The target is the pyocin immunity protein from Pseudomonas.

Target sequence: MNSAELEVYLRSLGRGYDELVEEGVVEKSRFIEVYPGALTLYISIEAGFDLAFVSETKEFEAIFLTLRKLVTEEPIFIGTLPEPYGFCRNRDEVHRAFGVPRRSKEAFRMPDPLGKVGGWDAYELEGERHRDIEIVFKYDVNLNVTCLAFSLKRNNT

Starting minibinder sequence: MEIFEKLKNYSEEEVMEALELFFRHEGIPGGNFEIIAKAYQKFKDNELSIEEMLEEILEVYEELR

In silico complex, binder last:
């Protein structure tokens, strides 16, 4: 995957699945529903590269890039990330590249199967085309980046 | 025992919804669906251990549903 391909998905956040299929952004695919009545439906574009849709509305709500395993047998993305995301392997490098996060969480314990995790940092994407998009860098206990998540920013309040 | 009493007010689907909302509210590391899928498998196998966090999980769920 290259930056042009990622940009297509970033611009598509907030749009409906049927609209995206009609425009050829997403191929018609079987959704992954991980439990009956799941709140979120997924499409895997390639290993570690997943799109998330709101189950009730089919709105495209998030993009996940899994860079390191947190659970056994989790597929990982091995493609090339565009700059600057590809240069950020740990929290220090993220802070160096993006500065003070808009929102963050320090290391904490999550329920099974995650257990202890290293928290996360959230930033607004820069640029005219991305002003409504938030990126979250998620960390393991050693503060290595494990996942990137892109989604529309929540409204104030 | 206390956990059994709290859980009997919730269906299996509601428990998984609560976990998913809690993961999303706190920011989920890793691939979102694999983590939830593994939690669901543990839930079905009666191996999911959330007792020490159950009150926090249910509080988030009740606020957001």
């Amino acid at each position: 995957m290259n930056s042009a391909e990622l940009e297509v998905y970033l611009r598509s956040l907030g749009r409906g699945y049927d609209e995206l299929v009609e425009e050829g952004v997403v191929e018609k695919s079987r959704f992954i529903e991980v439990y009956p009545g799941a709140l979120t439906l997924y499409i895997s574009i390639e290993a570690g590269f997943d799109l998330a849709f709101v189950s009730e509305t089919k709105e495209f709500e998030a993009i996940f890039l899994t860079l390191r395993k947190l659970v056994t047998e989790e597929p990982i993305f091995i493609g090339t990330l565009p700059e600057p995301y590809g240069f950020c392997r740990n929290r220090d490098e993220v802070h160096r590249a993006f500065g003070v996060p808009r929102r963050s969480k320090e290391a904490f314990r999550m329920p099974d199967p995650l257990g202890k995790v290293g928290g996360w940092d959230a930033y607004e994407l820069e640029g005219e085309r991305h002003r409504d998009i938030e990126i979250v860098f998620k960390y393991d206990v050693n503060l290595n980046v494990t996942c990137l998540a892109f989604s529309l920013k929540r409204n104030n309040t | 025992m206390e956990i059994f009493e709290k859980l009997k007010n919730y269906s299996e689907e509601e428990v998984m919804e609560a976990l998913e909302l809690f993961f999303r509210h706190e920011g989920i590391p890793g691939g979102n669906f694999e983590i939830i899928a593994k939690a669901y498998q543990k839930f079905k196998d009666n191996e999911l251990s959330i007792e020490e966090m159950l009150e926090e999980i249910l509080e988030v769920y009740e606020e957001l549903r």

Every structure and binding outcome here comes from computer prediction, and none has been measured.

We begin with A39S/Y40D, which is far inferior by the score to the starting design, our reference until something surpasses it. In helix 3 of the binder, A39 grazes the target's D112 and P113, while Y40 rests against the target's Y35 and P36. The variant cannot be placed reliably on the target. Trading an aromatic ring for a short, charged side chain is a plausible cause, though the two mutations are not tested separately.

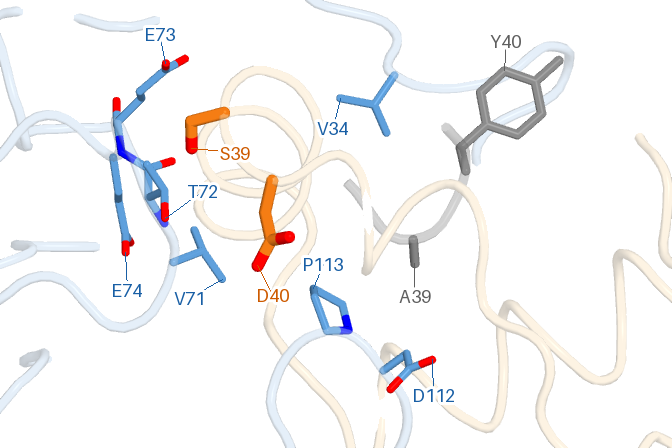
A39S/Y40D on the reference pose near target V34, D112 and P113, with old side chains gray, new ones orange and target residues blue. Throughout, dashed lines are the polar contacts of just the one model drawn; the description keeps to bonds found in a majority of the models.

Next comes A37I, in the same helix, and by the score it is inferior. Alanine sits against the target's V34, whereas the larger isoleucine only brushes it. A salt bridge appears elsewhere, but binder L19, E34 and I36 each lose a contact. The extra bulk may disturb how the helix settles.

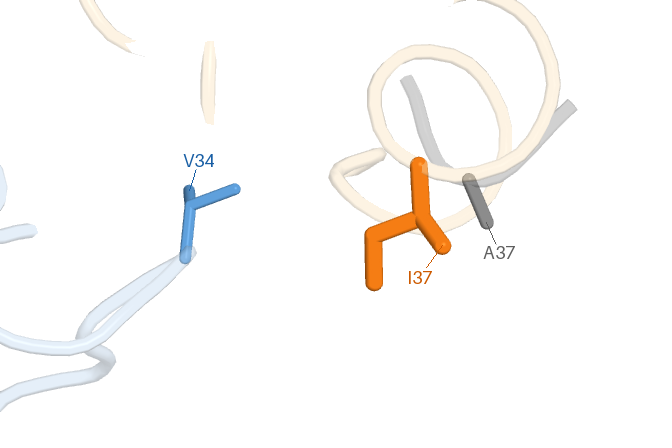
A37I beside target V34, with the old binder laid onto the new pose.

With R24E/I35Q, we get a design that is far inferior by the score. Binder R24, in helix 2, hydrogen bonds to the target's T40 and forms a salt bridge with its E61, while I35 lies against its P113 and L114. No dependable pose emerges. Glutamate could repel E61, and glutamine puts a polar group on a hydrophobic patch, so either might be responsible.

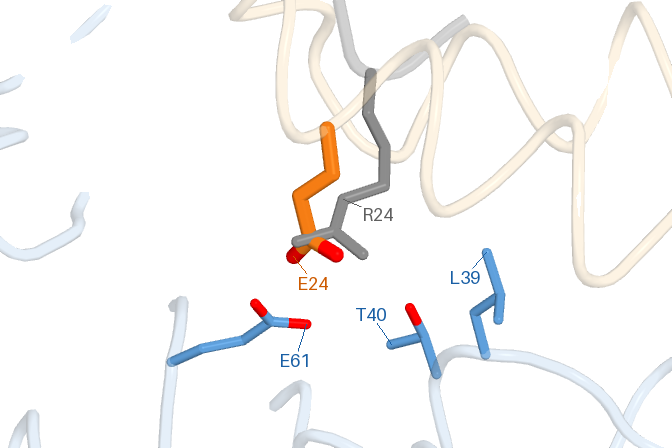
R24E on the reference pose, near target L39, T40 and E61.

G27P, on its own, proves far inferior by the score. This glycine lies in the binder loop after helix 2, lightly touching the target's F108, W120 and K138. With proline, the binding arrangement becomes uncertain. I infer that the loop needs glycine's small size or its backbone freedom.

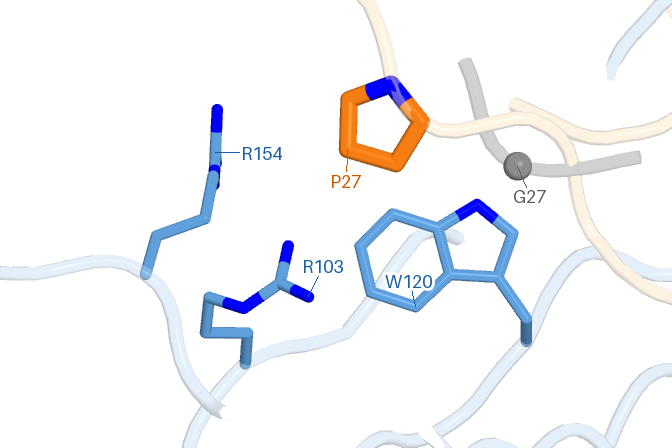
G27P on the reference pose, near target R103, W120 and R154.

Now take R24K/F33W, which is superior by the score and becomes the reference. Lysine preserves arginine's links to the target's T40 and E61. In helix 3, tryptophan keeps phenylalanine's contacts with the target's I32, V34, Y42 and D50, and adds a hydrogen bond to D50. Binder K42 also gains a salt bridge with the target's D112. These additions may help, but neither mutation can be credited alone.

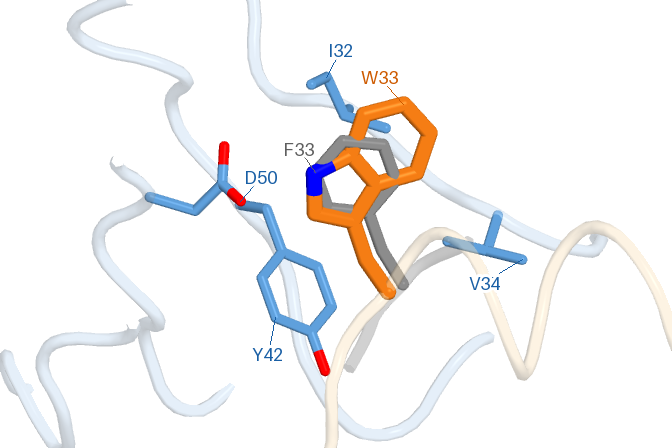
F33W among target I32, V34, Y42 and D50.

For W33Q/L48N, the result is far inferior by the score. Glutamine still meets the target's I32 and Y42, but loses V34 and D50. In the binder loop before helix 4, L48 leans on the target's D112, which asparagine scarcely reaches, and the K42 salt bridge disappears. Two polar replacements seem to loosen two separate patches.

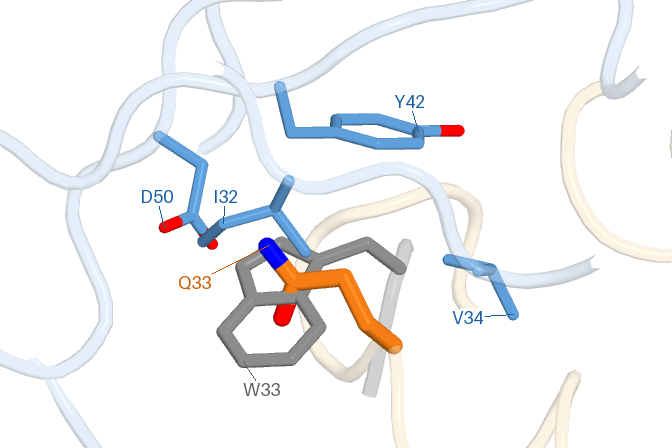
W33Q with target I32, V34, Y42 and D50.

The pair F23I/I50D comes out far inferior by the score. Binder F23, in helix 2, nestles against the target's M110, P111 and L114, and isoleucine retains only M110. At binder loop position 50, aspartate replaces faint contacts with a salt bridge to the target's R109. That new bridge evidently does not offset the losses, which include much of the ring's hydrophobic contact.

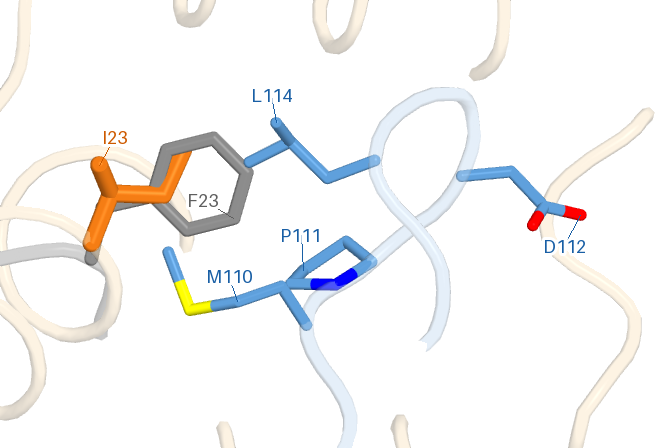
F23I next to target M110, P111, D112 and L114.

F22Y/F23E is far inferior by the score as well, and yields no trustworthy pose. In the reference, binder F22 joins F23 against the target's P111. The added hydroxyl at 22 could matter, but I suspect the charge at 23 more, since burying a carboxylate among hydrophobic side chains is costly.

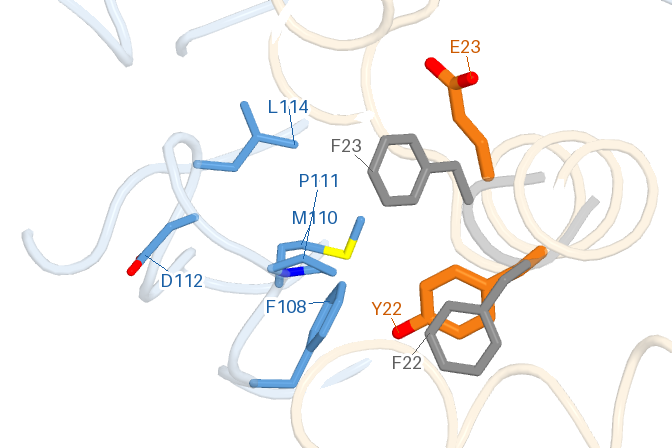
F22Y/F23E near target F108, M110, P111 and L114.

Back in the loop after helix 2, G27L/I28E is far inferior by the score. Both original residues skim the target's W120, and I28 also its K138. The variant finds no convincing placement, even though glutamate might in principle pair with that lysine. This fits a need for glycine at 27, although losing the hydrophobic I28 may contribute.

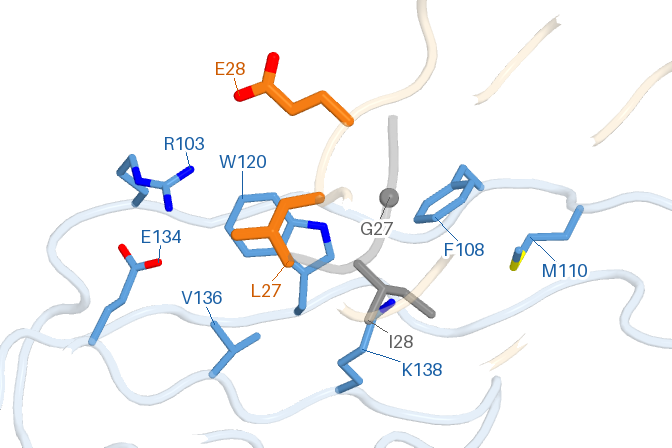
G27L/I28E near target W120, E134, V136 and K138.

We turn to E17Q/W33P, superior by the score and therefore our new reference. In helix 2, glutamine keeps glutamate's contacts with the target's Y35 and L39 and adds a hydrogen bond to the backbone of its G37. Proline touches only the target's Y42 and D50, giving up tryptophan's hydrogen bond, so a large ring at 33 is not essential. Proline often suits the beginning of a helix, where this one sits, but the gain could come from either mutation.

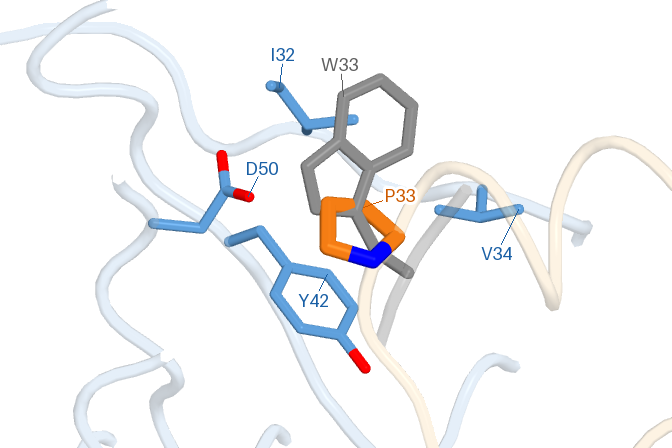
W33P with target I32, V34, Y42 and D50.

By the score, E34H/I50N is inferior. Histidine, in helix 3, meets the target's E74 and P75 just as glutamate does. Asparagine loses isoleucine's light touch on the target's P111 and D112, and neighbouring binder S49 lets go of D112. That points tentatively to the loop around position 50.

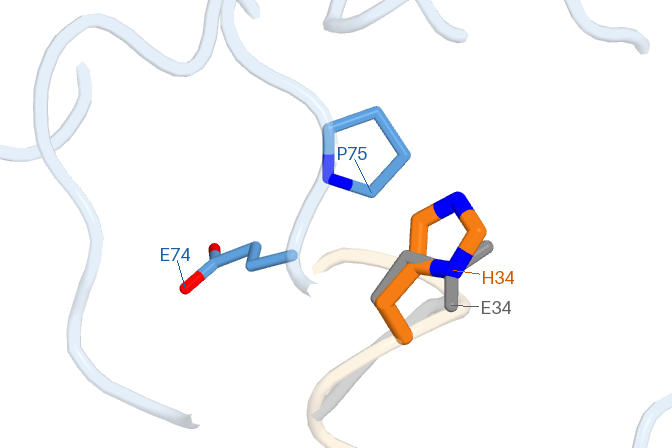
E34H beside target E74 and P75.

P29Y/I57W gives a design far inferior by the score. Binder loop residue P29 lies against the target's A62, F64, A149 and S151. Tyrosine loses all of that, keeping only a backbone hydrogen bond to the target's K138. In helix 4, I57 contacts the target's P111, while tryptophan makes no lasting contact. Both replacements may simply be too large.

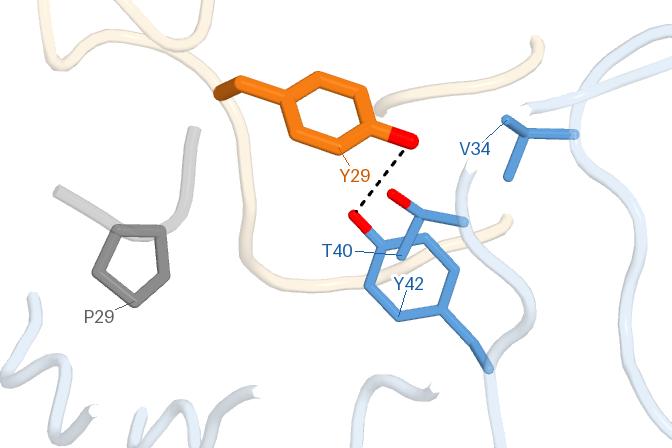
P29Y with target V34, T40 and Y42, the old binder laid onto the new pose.

At the same position, P29V is about level by the score, so we keep proline. Valine holds on to the target's F64, A149 and S151, though it loses A62 and the backbone bond to K138. A compact hydrophobic side chain appears to be enough here.

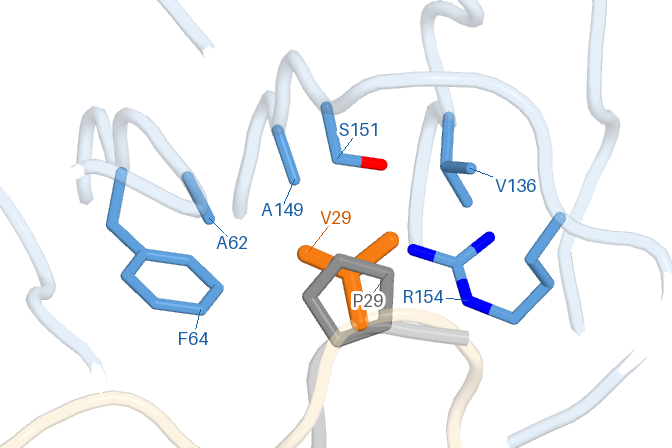
P29V among target A62, F64, A149 and S151.

Consider M16F/P33W, which is far inferior by the score and has no reliable pose. Binder M16, in helix 2, lies against the target's Y35 and makes a backbone hydrogen bond with it, while P33 meets the target's Y42 and D50. Tryptophan at 33 is tolerated in an earlier reference, so phenylalanine at 16 is the likelier problem, though the surrounding sequence now differs.

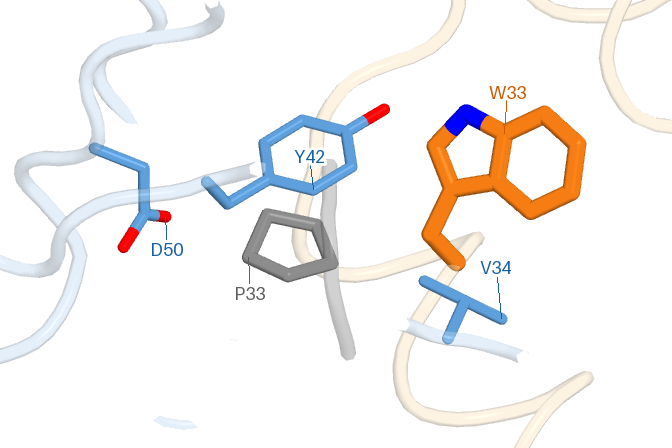
P33W near target V34, Y42 and D50.

S49D leaves the design roughly unchanged by the score, and is not carried forward. Both serine and aspartate in this binder loop touch the target's D112 and form a backbone hydrogen bond with it. A bond through the backbone may explain why even a like charge is tolerated.

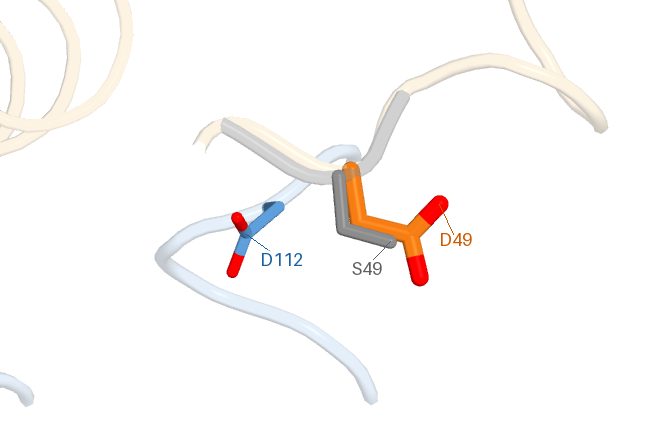
S49D beside target D112.

The single mutation M16H is far inferior by the score. Histidine still touches the target's Y35, but the backbone hydrogen bond goes and the pose shifts, with binder E13, Q17 and L19 each losing a contact. Together with the phenylalanine variant, this suggests that flexible methionine fits where a rigid ring does not.

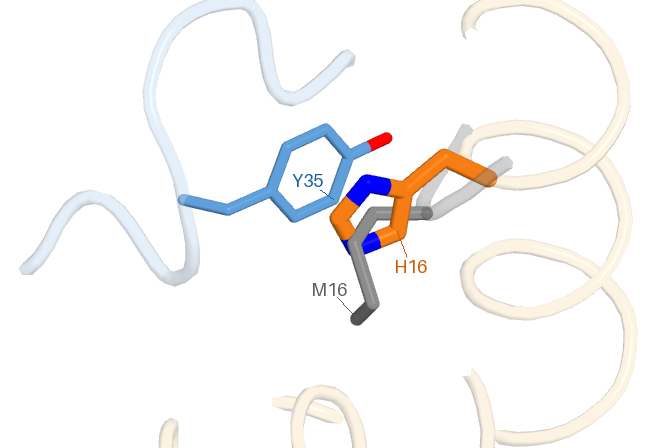
M16H beside target Y35.

With E26R/I36M, the design is far inferior by the score, and its placement is unresolved. Binder E26, at the end of helix 2, forms a salt bridge with the target's K105, and I36, in helix 3, fits against its V34 and Y35. Arginine would turn that attraction into repulsion, although the change of shape at 36 may also count.

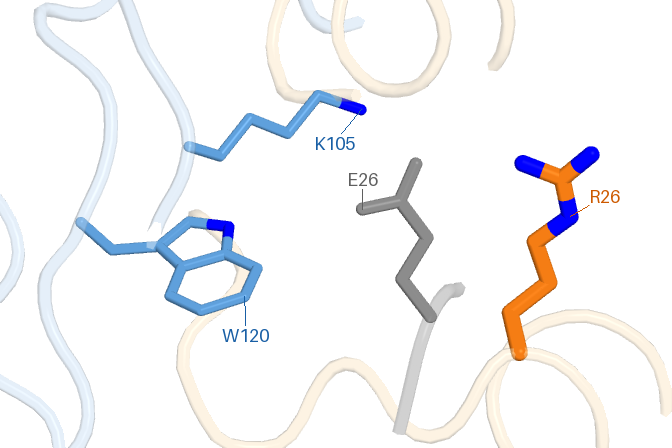
E26R on the reference pose, near target K105 and W120.

N32T, just before helix 3, is superior by the score and becomes the reference. Threonine keeps asparagine's contact with the target's F64 but loses its hydrogen bond to the target's T66, and binder E34 and K38 each lose a contact. The contacts do not explain this gain.

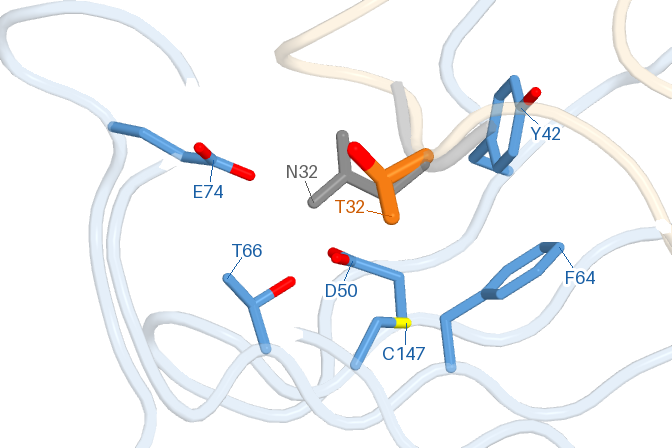
N32T near target Y42, D50, F64 and T66.

That design is the best overall. It carries E17Q/R24K/N32T/F33P, is far superior to the start by the score, and has a confidently predicted interface.

Final sequence: MEIFEKLKNYSEEEVMQALELFFKHEGIPGGTPEIIAKAYQKFKDNELSIEEMLEEILEVYEELR

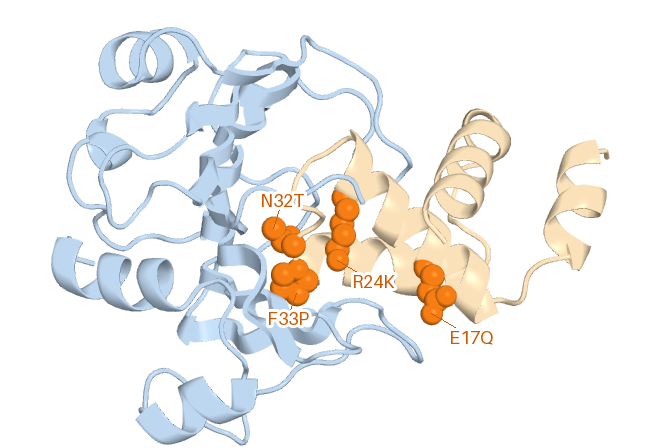
The final complex, with the target pale blue, the binder pale orange and side chains that differ from the start as orange spheres.

So what does this target want? The predictions favor hydrophobic cover for its M110, P111 and L114, supplied by binder F22, F23, I35 and I57. Around the target's V34, Y35 and P36, they favor methionine at binder position 16, a small residue at 37, and the existing I36 and Y40. The favored polar partners are Q17 for the target's G37 backbone, E20 for its Y35 and T40, a positive residue at 24 for its E61, and a negative one at 26 for its K105.

For the binder loop crossing the target's strands, the predictions favor glycine at 27, a compact hydrophobic residue at 29 and threonine at 32, followed by proline at 33 in combination with Q17. They disfavor rings at 16 and bulk at 27 or 37. On the less certain evidence of paired mutations, they also disfavor large aromatics at 29 or 57, reversed charges at 24 or 26, and polar replacements for the hydrophobic contacts.